Engineer: The target is an unannotated Patulibacter protein, possibly just one domain of it: MPLARSTLSLVKTGVRPREFELREDGRALGSLRLGPGRAPAEATVGHRSWTLTPGACRSSVDALAADGGVGAALRAGHITLAGDRRPFATWRRNRTVGACAELAADGSTATLRIRRRTAPGLDVSIDGDLLERELLVLLAGYDLLR

The starting minibinder is: GFSLKEREDMAISEYLAGLIFSSDPDESYQRTKSYAKKQGFSKEAFEIIDIIMKAVEKNDAEALKKLALKVPDQSVKDKLYILAKLLEKQ

Computed backbone of the complex, before any changes:
Amino acid sequence: MPLARSTLSLVKTGVRPREFELREDGRALGSLRLGPGRAPAEATVGHRSWTLTPGACRSSVDALAADGGVGAALRAGHITLAGDRRPFATWRRNRTVGACAELAADGSTATLRIRRRTAPGLDVSIDGDLLERELLVLLAGYDLLR
Amino acid sequence: GFSLKEREDMAISEYLAGLIFSSDPDESYQRTKSYAKKQGFSKEAFEIIDIIMKAVEKNDAEALKKLALKVPDQSVKDKLYILAKLLEKQ
Repeated sequence: MPLARSTLSLVKTGVRPREFELREDGRALGSLRLGPGRAPAEATVGHRSWTLTPGACRSSVDALAADGGVGAALRAGHITLAGDRRPFATWRRNRTVGACAELAADGSTATLRIRRRTAPGLDVSIDGDLLERELLVLLAGYDLLR
Repeated sequence: GFSLKEREDMAISEYLAGLIFSSDPDESYQRTKSYAKKQGFSKEAFEIIDIIMKAVEKNDAEALKKLALKVPDQSVKDKLYILAKLLEKQ
């Protein structure tokens, strides 16, 4: 069966605070609101929300659900979900002009790629079925945008 | 090299680009002001930087459009209109 492809975007909708709306096919799925400096960010998908909190080192971020549980964590290029310490995916970013970032799920062919837009925001493509894809887009987007 | 006015326009254009795309607006303002002080920018350049900061703070797209009519540099002018459109969406 061929891999499904999804195209999403993070469209800038606010300058201060910085805010982006997650869209697919023109439909708003969620949002990302960045705090100043290293302050936590707020991520929302439907009725679910997370606080995206930078860790002690530059390369770490926790996505904490409203009930206090860990929804996802990024640690040194590795992503875990729902408090499971087993790696779910790897995450690489390239900060050069025109560069993209890539998330590859362990044990599958599912991938997520992010590119900078010519308009303010980020373009996202997802190949395959990716668990918690909206959360992962917001987490990865936060890491690129902060 | 570049004249003072050219350096001012380049710095203001870069400040605006950061606001349009992804830069933290408070950090970008402080960085631009610090650079402007180090480079000895004119009072007029500082006033433009402050008008932009206040417009973003107050979500005042009209202030940016009025400023765009007065600035001669095309890159700065174009970016002021783009930023104004972003503020209108908020």

Analyst: Every structure and binding outcome here is computed, and nothing has been measured.

Engineer: The first round is G18->L, in the binder's first helix, where glycine grazes target K12. Is it predicted to strengthen or weaken binding?

Analyst: Predicted to weaken it greatly. No reliable bound arrangement emerges, perhaps because leucine needs room that glycine does not.

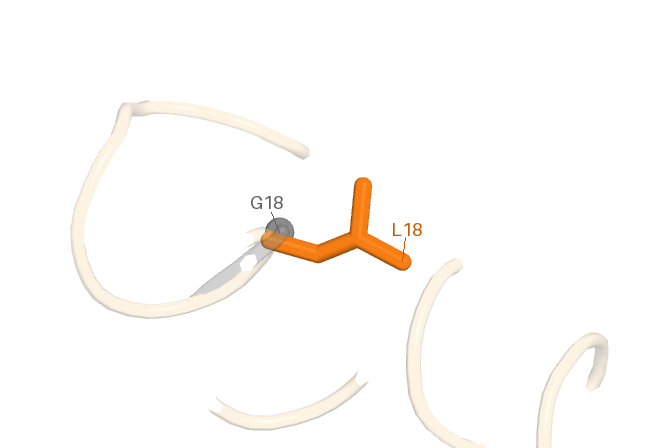
G18->L, with no target residue near enough to draw; close-ups show old side chains in gray, new ones in orange and target residues in blue. Here and below, any dashes link polar atoms that lie close in one sampled model; the text follows the consensus of the predictions, so the two can differ.

Engineer: Binder D26, in helix 2, forms a salt bridge with target R16. Does D26->T reduce affinity?

Analyst: Yes, predicted affinity falls steeply, and the binder's placement becomes uncertain. Threonine has no negative charge to pair with arginine, which likely explains it.

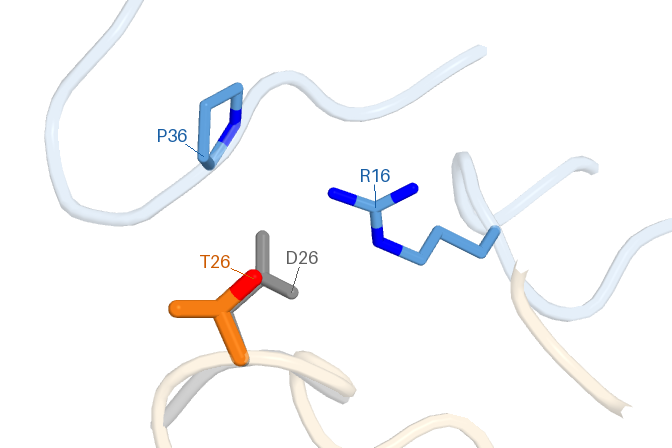
D26->T laid onto the earlier design's pose, with target R16 and P36.

Engineer: Would D26->Q with E57->W strengthen the grip? That replaces the same bridging aspartate and a helix 3 glutamate that skims target R16.

Analyst: No, the modelled grip is far weaker, with no dependable complex. Both edits remove negative charge near R16, though their effects can't be separated.

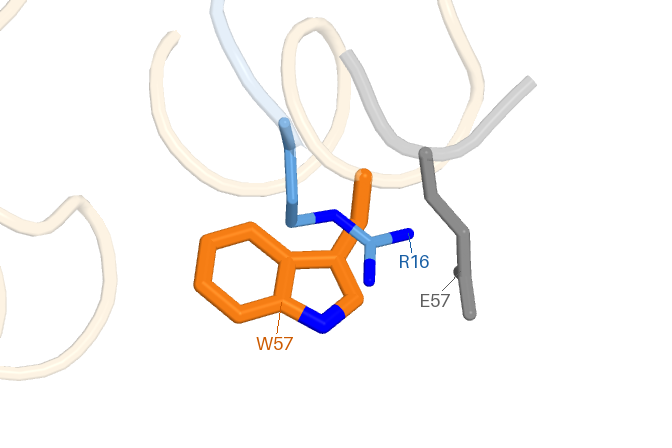
E57->W beside target R16.

Engineer: Binder L19 hydrogen-bonds through its backbone to target K12, and P25 rests against target R16 and R18. Does L19->Q with P25->G improve or worsen binding?

Analyst: It is predicted to worsen it greatly, leaving the docking unresolved. Glycine gives up proline's rigidity and contact surface, and glutamine makes a hydrophobic position polar. Either could matter.

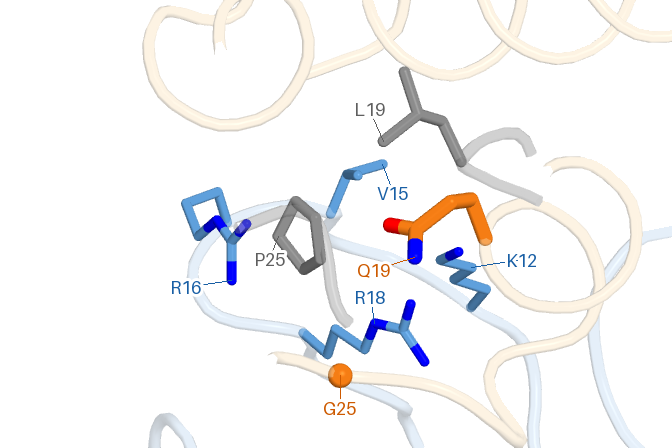
L19->Q and P25->G with target K12, V15, R16 and R18.

Engineer: Is L19->V with D26->N tolerated without loss of affinity? These replace the leucine bonded to target K12 and the aspartate paired with target R16.

Analyst: No, much of the predicted affinity is lost, along with any trustworthy placement. Asparagine keeps aspartate's shape without its charge, fitting a need for the salt bridge. But valine suits helices less well than leucine and may contribute.

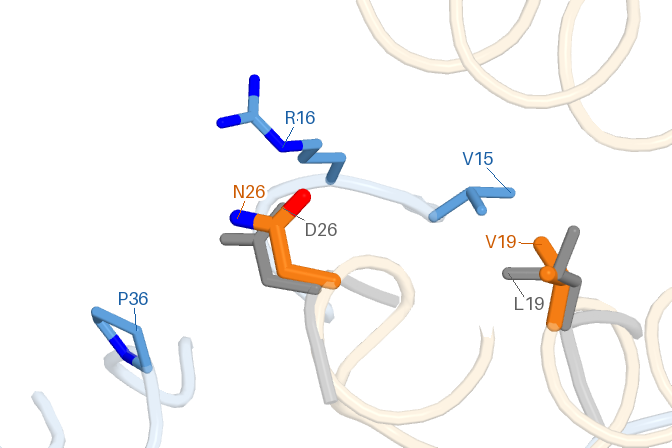
L19->V and D26->N laid onto the earlier design's pose, with target V15, R16 and P36.

Engineer: Is binding impaired by L19->F with P25->G? Again, these positions meet target K12 and the two arginines.

Analyst: Yes, severely in the prediction, which settles on no clear complex. Keeping position 19 hydrophobic doesn't rescue the pair. The shared glycine is a suspect, but it is never tested alone.

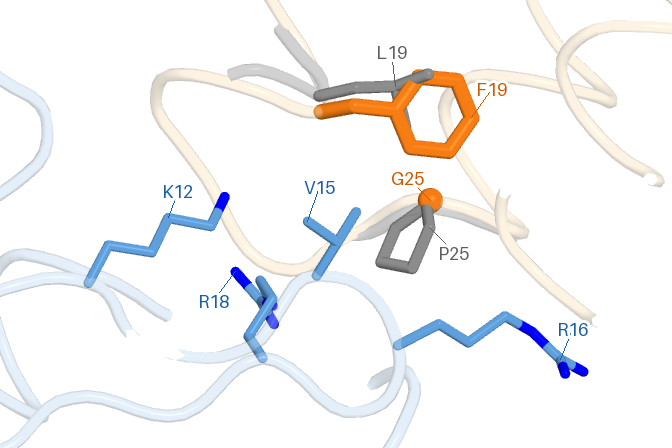
L19->F and P25->G with target K12, V15, R16 and R18.

Engineer: Binder I20 makes a backbone hydrogen bond to target K12, while M53, in helix 3, has no lasting target contact. Is I20->F with M53->Y predicted to strengthen or weaken binding?

Analyst: Predicted to strengthen it, so this becomes the reference. Binder F20 trades that bond for contact with target P120, and Y53 brushes target R16. Binder F21 gains contact with target R116, and S22 meets target L145 and bonds to its backbone. Binder V56 and L83 lose target R16 and V15, respectively. The binder seems to reseat itself, and neither edit can take sole credit.

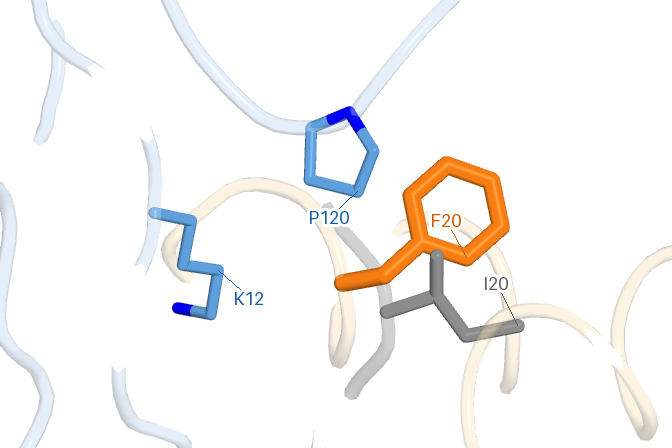
I20->F with target K12 and P120.

Engineer: Binder F21 now lies against target R116, L122 and L145. S22, in the following loop, touches target L145 and hydrogen-bonds with the backbone there and with R18. Does F21->L with S22->A reduce affinity?

Analyst: Yes, computed affinity drops sharply. Binder L21 keeps its backbone bond to target K12 but loses L122. A22 picks up the target's F20 but loses the bond to L145. A smaller hydrophobe and a missing hydroxyl probably both loosen this patch.

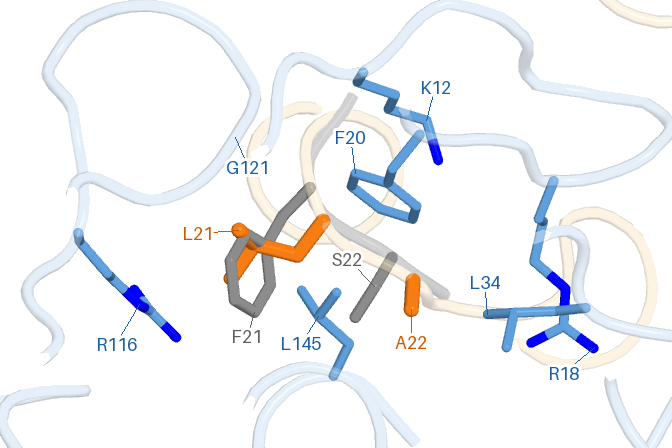
F21->L and S22->A with target residues including K12, R18, F20, R116 and L145.

Engineer: Would A17->D strengthen the grip? This helix 1 alanine makes no regular contact with the target.

Analyst: No, the predicted grip weakens. Aspartate makes no regular contact either, so the interface doesn't explain it. It may destabilize the helix, which alanine favors.

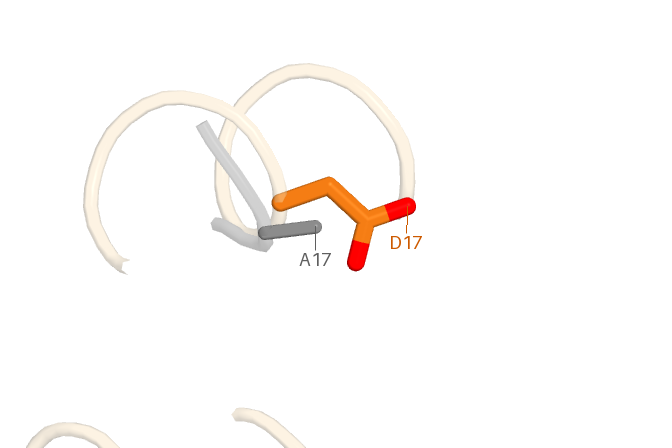
A17->D, with no target residue near enough to draw.

Engineer: Does S22->A alone improve or worsen binding? This is the serine bonded to target R18 and L145.

Analyst: It worsens predicted binding. Alanine still touches L145 and keeps the backbone bond to R18, but the bond to L145's backbone disappears. That suggests the serine hydroxyl is useful.

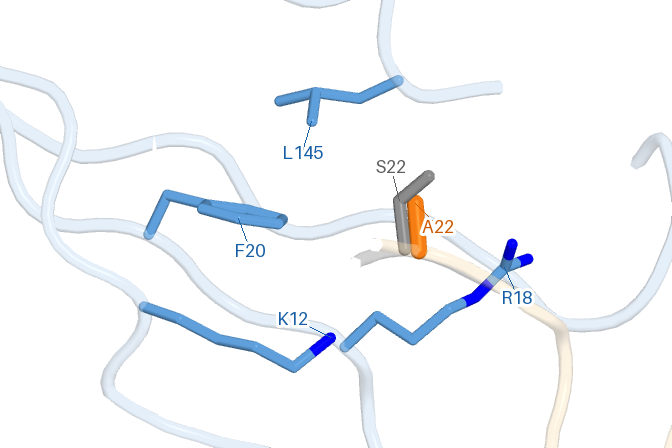
S22->A with target K12, R18, F20 and L145.

Engineer: Is S22->A tolerated alongside K79->N? The serine meets target R18 and L145, while the helix 5 lysine has no persistent target contact.

Analyst: No, predicted affinity falls heavily, and no convincing complex forms. That is worse than S22->A alone, so K79->N seems to add harm. Contacts don't show why, though asparagine could unsettle the helix.

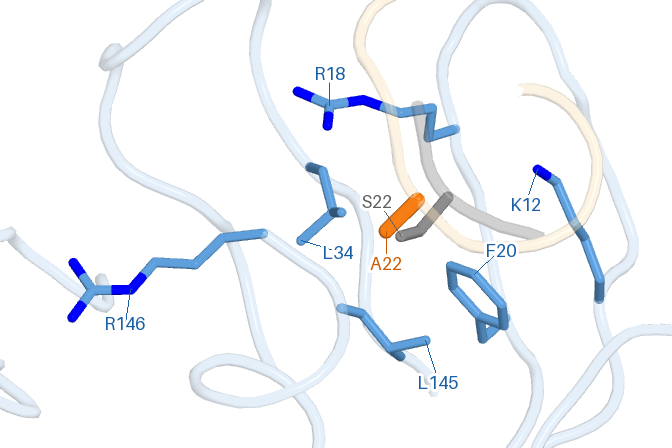
S22->A with target residues including R18, L145 and R146.

Engineer: Binder F20 sits against target P120. The terminal Q90 touches target G14 and hydrogen-bonds to the backbone of V15 and R16. Is binding impaired by F20->I with Q90->N?

Analyst: Yes, it is predicted to be badly impaired, with the binder's position in doubt. Shorter asparagine may not reach that backbone, and returning to isoleucine may undo the P120 contact. Their shares are unknown.

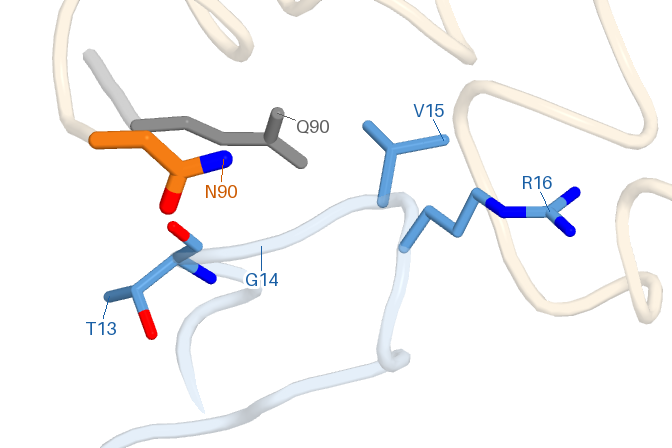
Q90->N with target T13, G14, V15 and R16.

Engineer: Is F21->L with E27->L predicted to strengthen or weaken binding? The phenylalanine covers target R116, L122 and L145, and the helix 2 glutamate lightly contacts target G37 and R38.

Analyst: Predicted to weaken it. Binder L21 retains only its backbone bond to target K12, L27 just grazes G37, and P25 loses target V15. Both L21 variants lose L122, suggesting the ring reaches further, although neither isolates that edit.

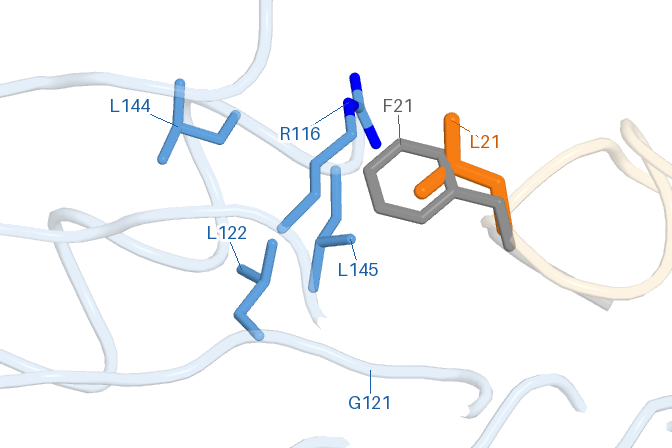
F21->L with target R116, G121, L122, L144 and L145.

Engineer: Does E27->G reduce affinity, given the glutamate's faint contact with target G37 and R38?

Analyst: Yes, predicted affinity plunges, and the docking becomes unreliable. Such light contacts hardly explain that. Glycine may loosen the helix carrying binder P25 and D26, and lost attraction to R38 could contribute.

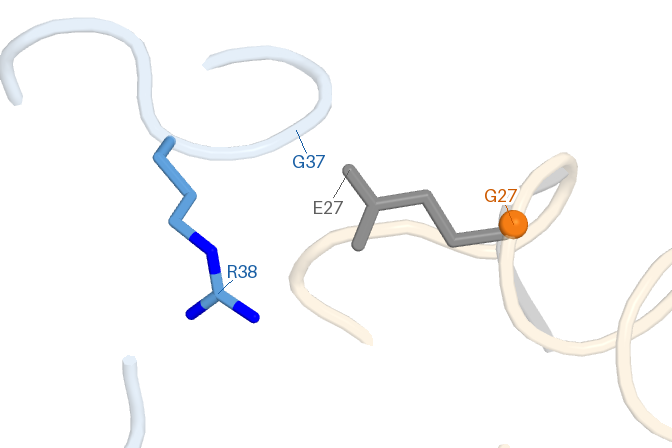
E27->G laid onto the earlier design's pose, with target G37 and R38.

Engineer: Would L19->G strengthen the grip? In the reference, this leucine only skims target K12 and V15.

Analyst: No, the modelled grip is much weaker, without a credible bound arrangement. Leucine may support the binder's own fold. That fits the glutamine, valine and phenylalanine variants too, though those carried second edits.

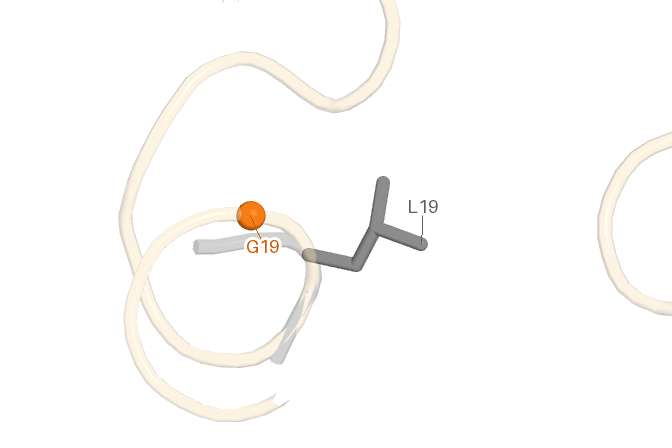
L19->G, with no target residue near enough to draw.

Engineer: Does F20->L improve or worsen binding? The binder's phenylalanine leans on target P120.

Analyst: It improves predicted binding greatly and becomes the reference. Leucine touches the same proline, so the contacts don't explain the gain. It may fit more comfortably than a bulky ring or isoleucine, which branches close to the backbone.

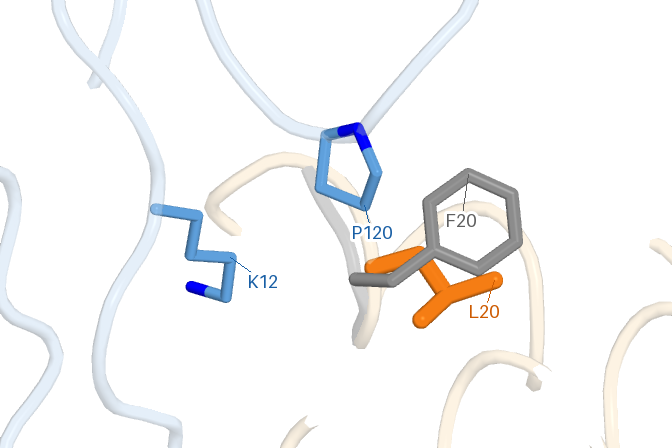
F20->L with target K12 and P120.

Engineer: Which design is best overall?

Analyst: This last one, carrying I20->L and M53->Y. It is predicted to bind far better than the start, with a confidently modelled interface: GFSLKEREDMAISEYLAGLLFSSDPDESYQRTKSYAKKQGFSKEAFEIIDIIYKAVEKNDAEALKKLALKVPDQSVKDKLYILAKLLEKQ

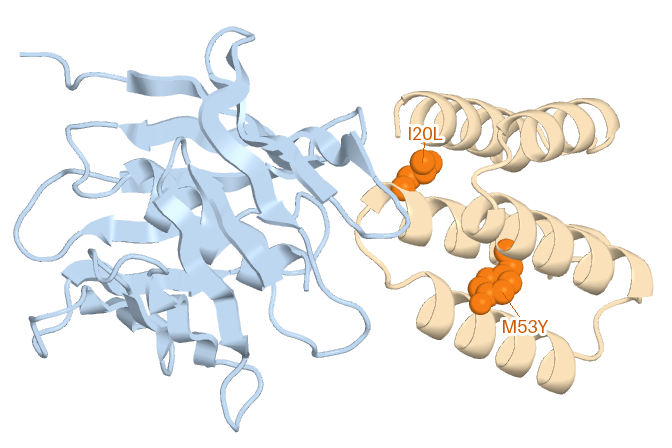
The final complex, with the target pale blue, the binder pale orange and side chains differing from the start as orange spheres.

Engineer: So what does this target want from a binder?

Analyst: The predictions favor leucine at binder position 20 against target P120, phenylalanine at 21 against R116, L122 and L145, and serine at 22 bonding to L145's backbone. Backbone bonds from 21 and 22 reach target K12 and R18.

They also favor acidic side chains facing the target's arginines: binder D26 for R16 and, though never edited, D24 for R18, with P25 against both. Binder V56, L86 and L87 give target V15 hydrophobic cover, I82 joins at P120, and Q90 bonds to the backbone of V15 and R16. Y53 is retained, but its own value is untested.

The predictions argue against neutralizing binder D26, removing the hydroxyl at 22, placing leucine at 18 or aspartate at 17, and introducing glycine at 19 or 27. Paired edits also caution against shrinking F21, P25 or Q90, or replacing K79 with asparagine. Even residues with little target contact can matter, probably by holding the binding surface in shape.